# Side-chain changes in a minibinder against a DUF952 domain-containing protein

Target, a DUF952 domain-containing protein from the Terrabacteria group: MLLHITDRERAIAAKQSGTYRADSLDTEGFIHCSTTEQVIWVANQFYRGQSSLVLLVIDVDRVHAEVKYEPVEGVGDFPHLYGELNADAIVEIIDFLPNSDGSFTLPKQLLT

Starting minibinder, 64 residues: MSLLERLYERAQARNDRIFEAVKRRMRRLRRRDPDLAAVLFWQATFLYLRVRYQIRKAYEALSQ

The site ran from an aromatic patch on the target (W41, F46 and F78, with V72), past F30, H32 and H80, to a largely polar stretch from D26 to G29. The binder laid its second helix along this surface, while its first helix supplied positive charge to target E73. All structures and binding effects described here were computed rather than measured.

Each variant was made from the best design so far, called the incumbent, and compared with it.

## 1. Positions 50 and 53

R to H at position 50, with Y to F at position 53, was predicted to be strongly unfavorable for binding. Binder R50 had formed a salt bridge with target E28; the shorter, mostly neutral histidine hydrogen-bonded to the target's T27 backbone instead. Binder F53 still covered target T27 to G29 and added D26, making the lost charge pair the likelier cause.

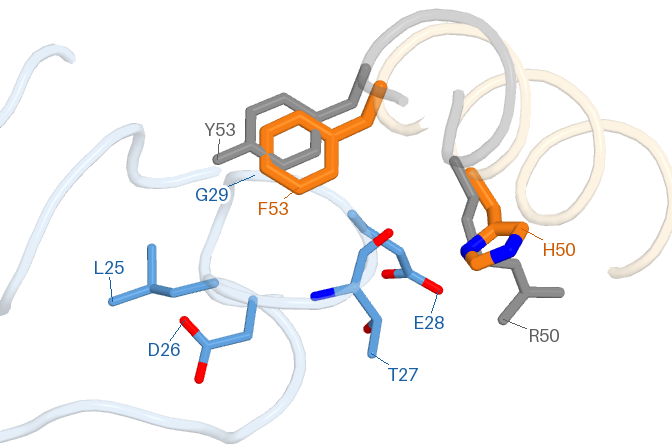
R to H at position 50 and Y to F at position 53 near target D26 to G29, with old side chains gray, new ones orange and target residues blue. Only one of the repeated predictions is pictured each time, with dashes for its possible hydrogen bonds; only those that persist from model to model count as bonds in the text.

## 2. Positions 39 and 43

With V to N at position 39 and Q to I at position 43 included, the binder was expected to underperform the incumbent. Both positions still touched target F46, but binder N39 replaced valine's packing against target Q45 with a hydrogen bond. Nonpolar contact may have been worth more there, although neither change was tested alone.

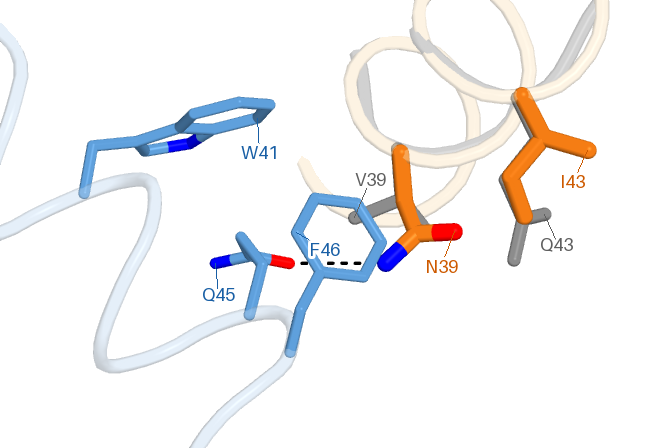
V to N at position 39 and Q to I at position 43, beside target Q45 and F46.

## 3. Position 42

Introduced into the incumbent, W to Y at position 42 produced a gain in predicted binding. Tyrosine kept tryptophan's contacts with target W41, F46, V72 and F78 and also reached target V42. The smaller ring probably settled better into this hydrophobic patch. The change was carried forward.

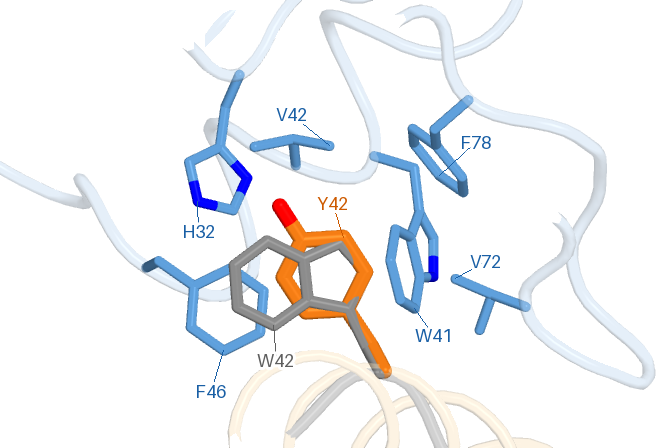
W to Y at position 42, among target W41, V42, F46, V72 and F78.

## 4. Positions 42 and 53

Judged against the incumbent, Y to K at position 42 with Y to H at position 53 greatly diminished modelled binding. The tyrosines had rested on the target's aromatic patch and its T27 to G29 stretch, respectively. The variant could not be placed reliably, so its contacts were unknown, but burying a lysine among hydrophobic residues was a plausible cost.

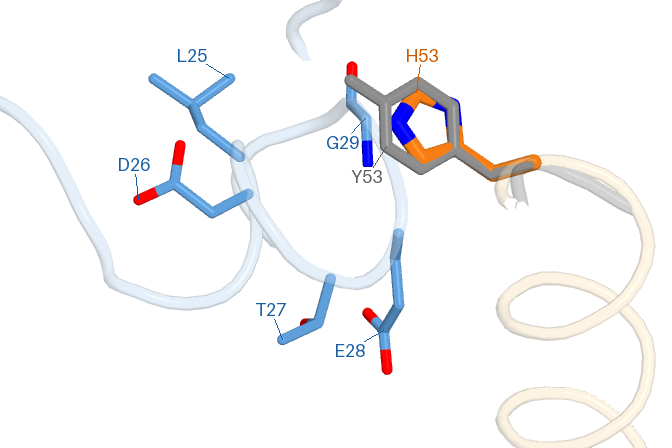
Y to H at position 53 near target L25 to G29, with the variant laid onto the earlier design's pose.

## 5. Positions 42 and 43

For Y to D at position 42 and Q to M at position 43, the computed verdict was a large loss. Both original residues had touched target F46, and no dependable binding arrangement emerged without them. Aspartate, short and charged, seemed a poor substitute for a ring in the aromatic patch, though methionine may have contributed.

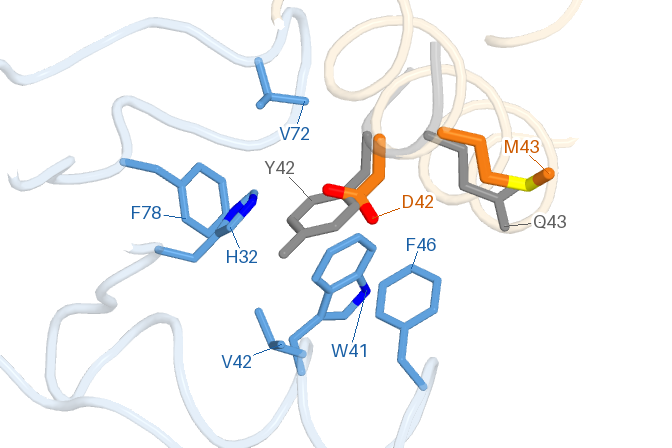
Y to D at position 42 and Q to M at position 43, overlaid on the earlier pose near target W41, F46 and F78.

## 6. Positions 42 and 46

The variant with Y to R at position 42 and F to V at position 46 was predicted to lower affinity sharply. It removed the ring in the target's aromatic patch along with the one against target F30, H32, V72 and H80. Its position on the target was uncertain, so lost central packing was only an inferred explanation.

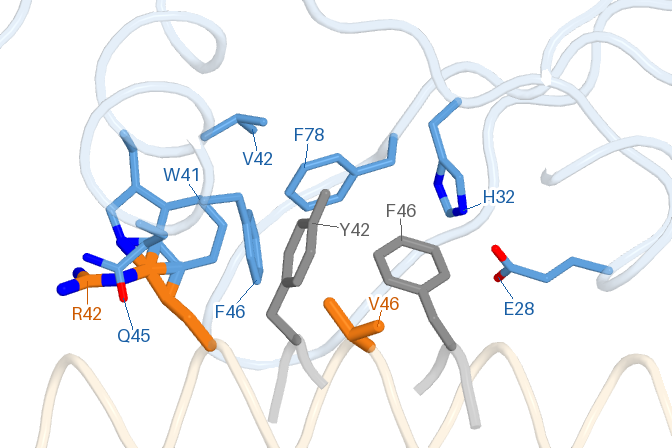
Y to R at position 42 and F to V at position 46, near target H32, W41, F46 and F78.

## 7. Position 50

R to N at position 50 was unfavorable for modelled binding. Asparagine hydrogen-bonded to the backbone of target T27 but gave up arginine's packing and salt bridge with target E28. Histidine had made a similar trade in variant 1, suggesting that a backbone hydrogen bond could not replace a long, positive side chain here.

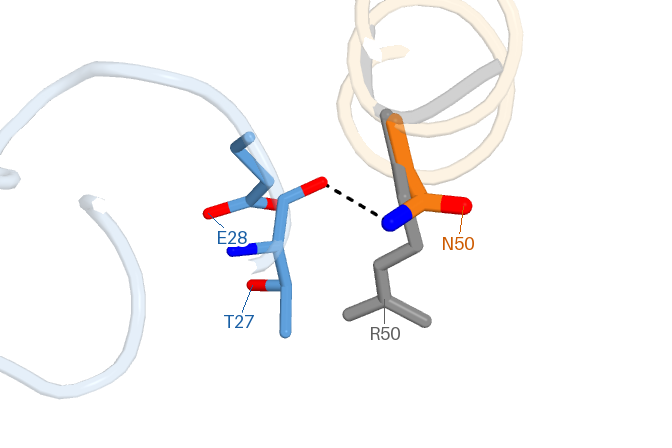
R to N at position 50, beside target T27 and E28.

## 8. Positions 27 and 53

As long as it carried R to K at position 27 and Y to M at position 53, the binder was expected to fall far short of the incumbent. Binder R27, on the first helix, had paired with target E73, and binder Y53 had covered target T27 to G29. The new contacts could not be established. Lysine preserved the charge, which cast more suspicion on the missing ring.

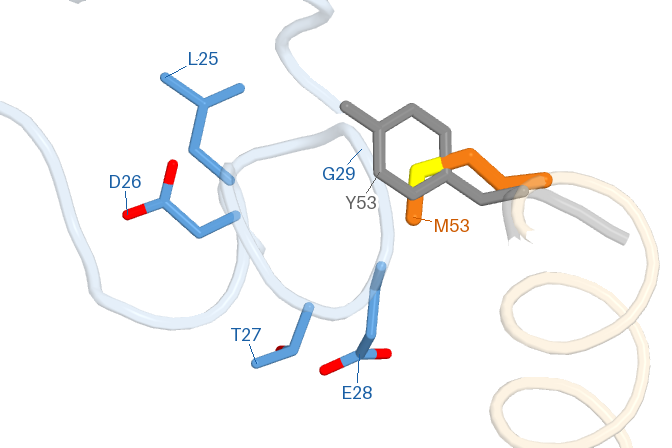
Y to M at position 53, near target L25 to G29.

## 9. Position 53

On its own, Y to Q at position 53 produced a large loss in predicted binding. Glutamine touched only G29 of the target stretch that tyrosine had covered. Elsewhere, binder R30 lost its salt bridge to target E73, and binder F46 came away from target F30 and V72. A flat ring at position 53 apparently helped seat the wider interface.

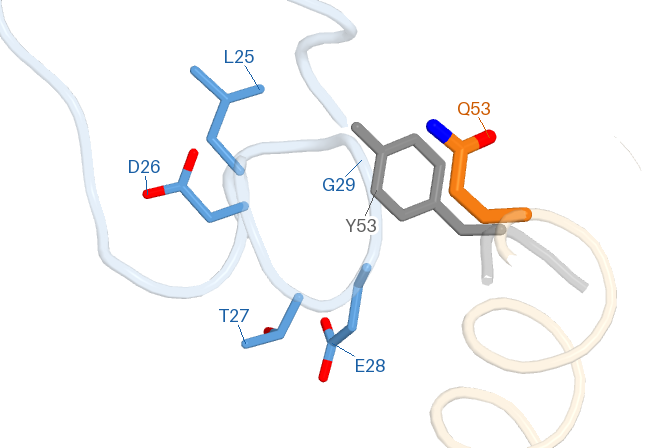
Y to Q at position 53, beside target T27, E28 and G29.

## 10. Positions 38 and 46

Relative to the incumbent, A to I at position 38 with F to W at position 46 conferred much weaker computed binding. Binder I38 pressed against target W41 and V75, which alanine had only grazed. Binder W46 hydrogen-bonded to target E28 and H32 but left F30, V72 and H80, while binder Y42 lost target V42. Tryptophan may have been too bulky, though either enlargement could have shifted the helix.

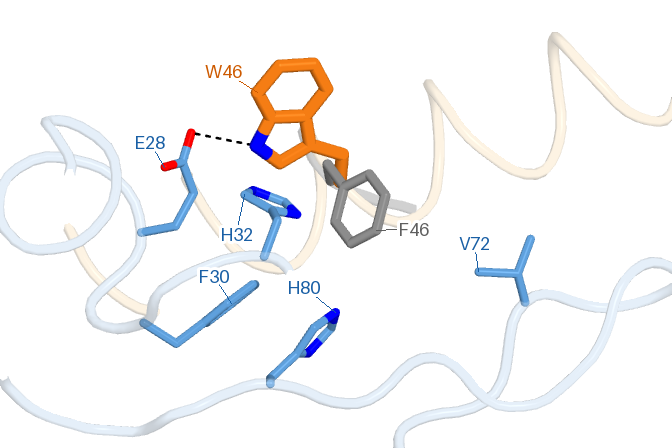
F to W at position 46, among target E28, F30, H32, V72 and H80.

## 11. Positions 35 and 53

D to E at position 35 and Y to H at position 53 were assessed together, and the predicted verdict was neutral. Neither acid at binder position 35 held a lasting contact. Histidine kept the packing on target T27 to G29, and both it and binder Q54 hydrogen-bonded to the target's D26 backbone. This tolerance pointed to lysine as the main problem in variant 4. Neither change was kept.

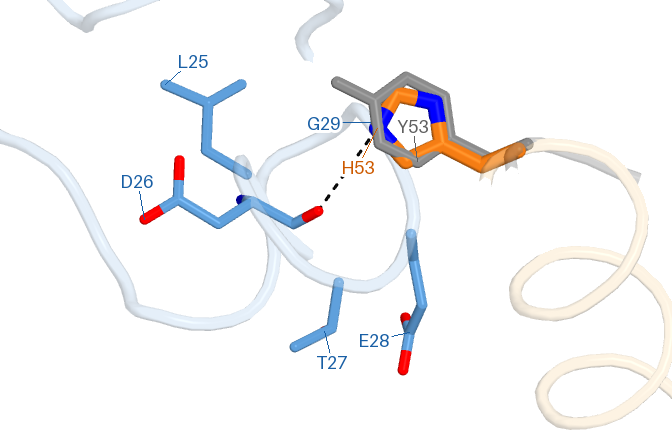
Y to H at position 53, beside target D26 to G29.

## 12. Positions 26 and 49

The variant with M to I at position 26 and L to Y at position 49 was modelled as affinity-enhancing. Binder position 26, on the first helix, had no consistent target contact before or after. Binder Y49 kept leucine's contact with target F30, extended to E70 and H80, and hydrogen-bonded to E70.

Binder Y53 also gained target D26, whereas binder F46 lost target V72 and binder R52 lost its salt bridge to target E70. Tyrosine's reach may have helped, but its effect was not isolated. Both changes were carried forward.

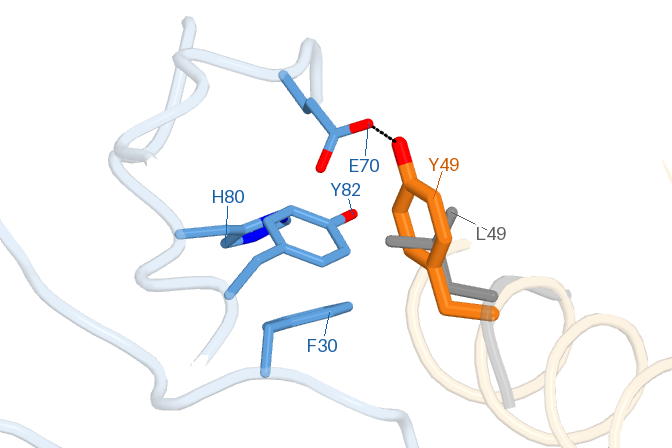
L to Y at position 49, near target F30, E70, H80 and Y82.

## 13. Position 53

Y to F at position 53 had essentially no predicted effect on binding. Phenylalanine lost a hydrogen bond to the backbone of target L25 but still lay across D26 to G29. The ring therefore seemed to matter more than the hydroxyl, further implicating position 50 in variant 1. The incumbent kept its tyrosine.

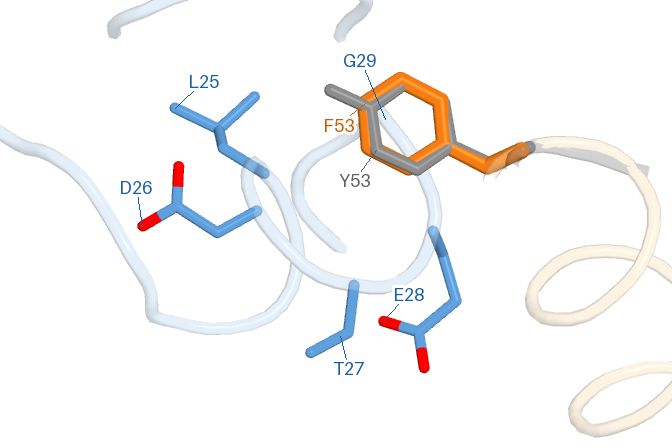
Y to F at position 53, beside target L25 to G29.

## 14. Position 52

With R to N at position 52, the binder was expected to track the incumbent closely. Arginine had hydrogen-bonded to target Y82, while asparagine found no regular partner. That bond apparently contributed little, and the salt bridge to target E70 was already gone. The change was not kept.

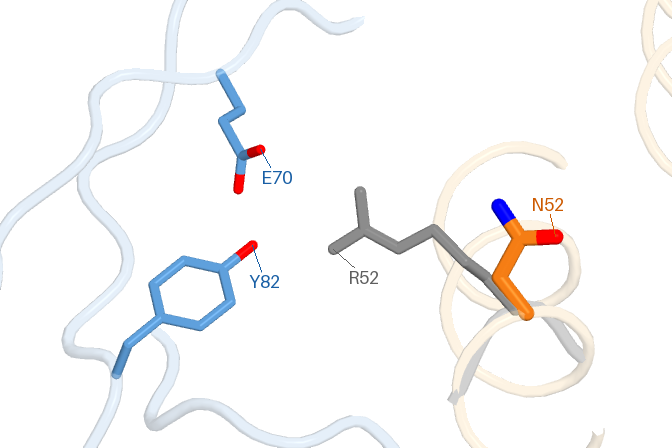
R to N at position 52, near target E70 and Y82.

## 15. Positions 41 and 46

Introduced together, F to M at position 41 and F to M at position 46 produced a gain in computed binding. Binder M41 stayed against target E73 and added V72, while binder M46 touched target H32, as phenylalanine had. Flexible, nonpolar methionines may have fitted the surface more closely than rigid rings, but neither could be credited alone. Both were carried forward.

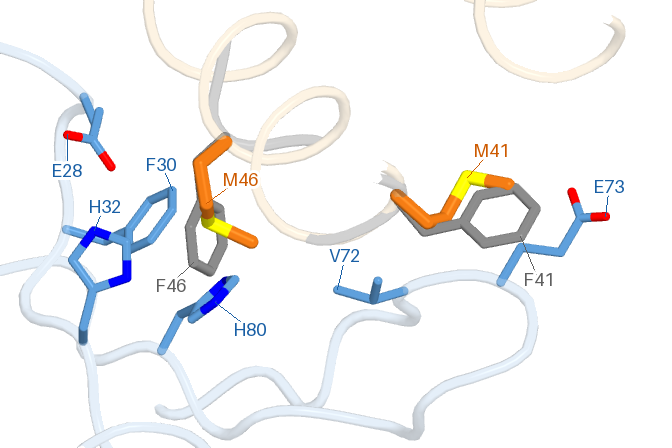
F to M at positions 41 and 46, near target H32, V72 and E73.

## 16. Positions 53 and 54

Judged against the incumbent, Y to H at position 53 with Q to R at position 54 left predicted binding about the same. Histidine again covered target T27 to G29 and hydrogen-bonded to the D26 backbone. Binder R54 gave up glutamine's bond to the target's T27 backbone, which was presumably either dispensable or offset. Neither change was adopted.

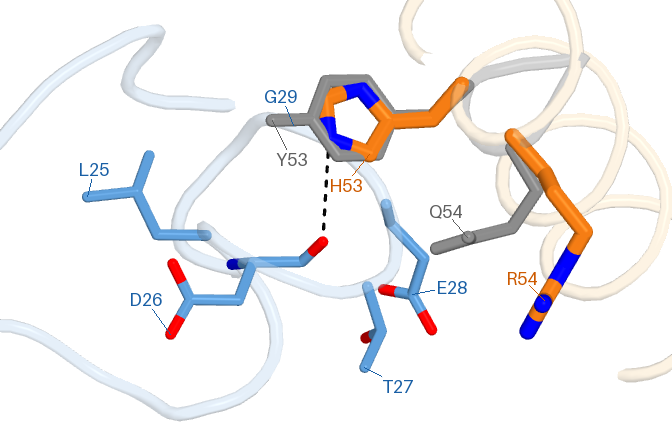
Y to H at position 53 and Q to R at position 54, beside target D26 to G29.

## 17. Positions 30 and 39

For R to K at position 30 and V to R at position 39, the computed verdict was neutral. Binder R30 had by then only brushed target E73 and G74, so lysine's lack of contact sacrificed little. Binder R39 preserved valine's packing on target Q45 and F46, perhaps through its aliphatic stem. The incumbent stayed.

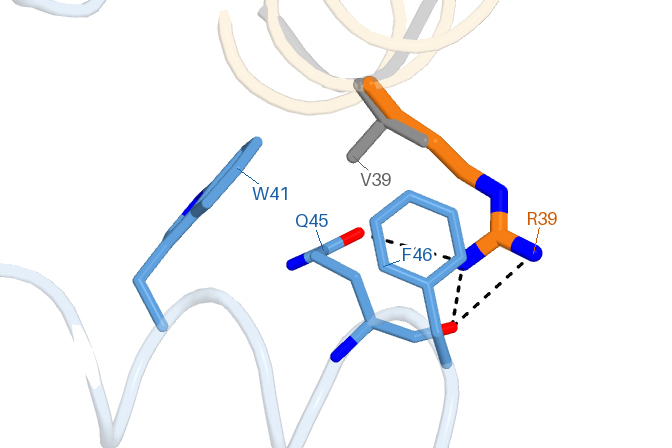
V to R at position 39, near target W41, Q45 and F46.

## 18. Positions 43 and 49

The variant with Q to N at position 43 and Y to T at position 49 was modelled as affinity-preserving. Binder N43 still touched target F46. Binder T49 kept target F30 but lost E70 and H80, and binder R52 lost its bond to target Y82. The contacts did not explain why this cost so little. Neither change was kept.

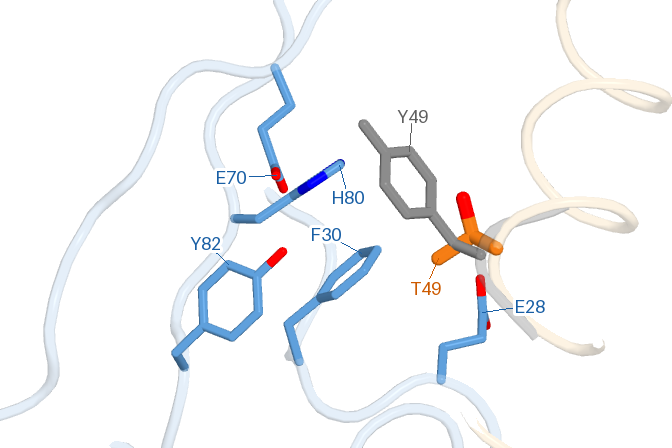
Y to T at position 49, near target F30, E70, H80 and Y82.

## The best design and what the target wanted

The best design, variant 15, had this sequence: MSLLERLYERAQARNDRIFEAVKRRIRRLRRRDPDLAAVLMYQATMLYYRVRYQIRKAYEALSQ

It differed from the start by I26, M41, Y42, M46 and Y49. It ranked far above the start in the predictions, and its interface was modelled with confidence.

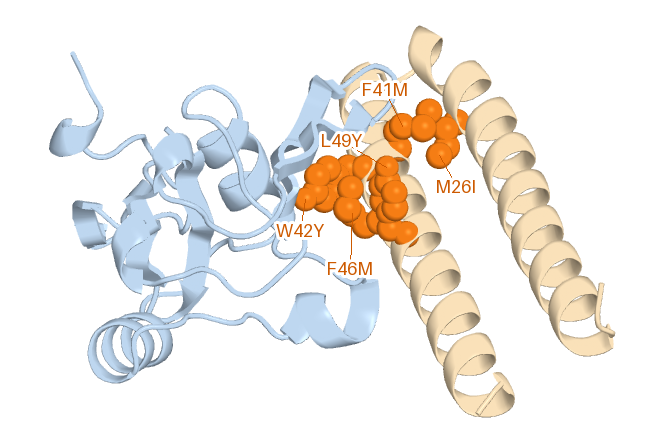
The final complex, with the target pale blue, the binder pale orange and side chains that differ from the start as orange spheres.

The predictions favored an interface carried by binder positions 42, 50 and 53. Position 42 did best with tyrosine in the target's aromatic patch, and position 50 with arginine paired to target E28. Position 53 called for a flat ring over target T27 to G29, with tyrosine, phenylalanine and histidine all serving.

Around these anchors, they favored methionines together at binder positions 41 and 46, and packing from position 39 onto target Q45 and F46. Binder position 49 touched target F30 in every form tried, and tyrosine was not essential there. In the final model, binder K23 and R27 supplied salt bridges to target E73, while binder positions 30, 35, 52 and 54 had tolerated the substitutions tried.

The clearest changes to avoid were asparagine at binder position 50 and glutamine at 53, each of which lowered predicted binding alone. Paired changes also argued, less directly, against a charge at 42, histidine at 50, methionine at 53, asparagine at 39 and tryptophan at 46.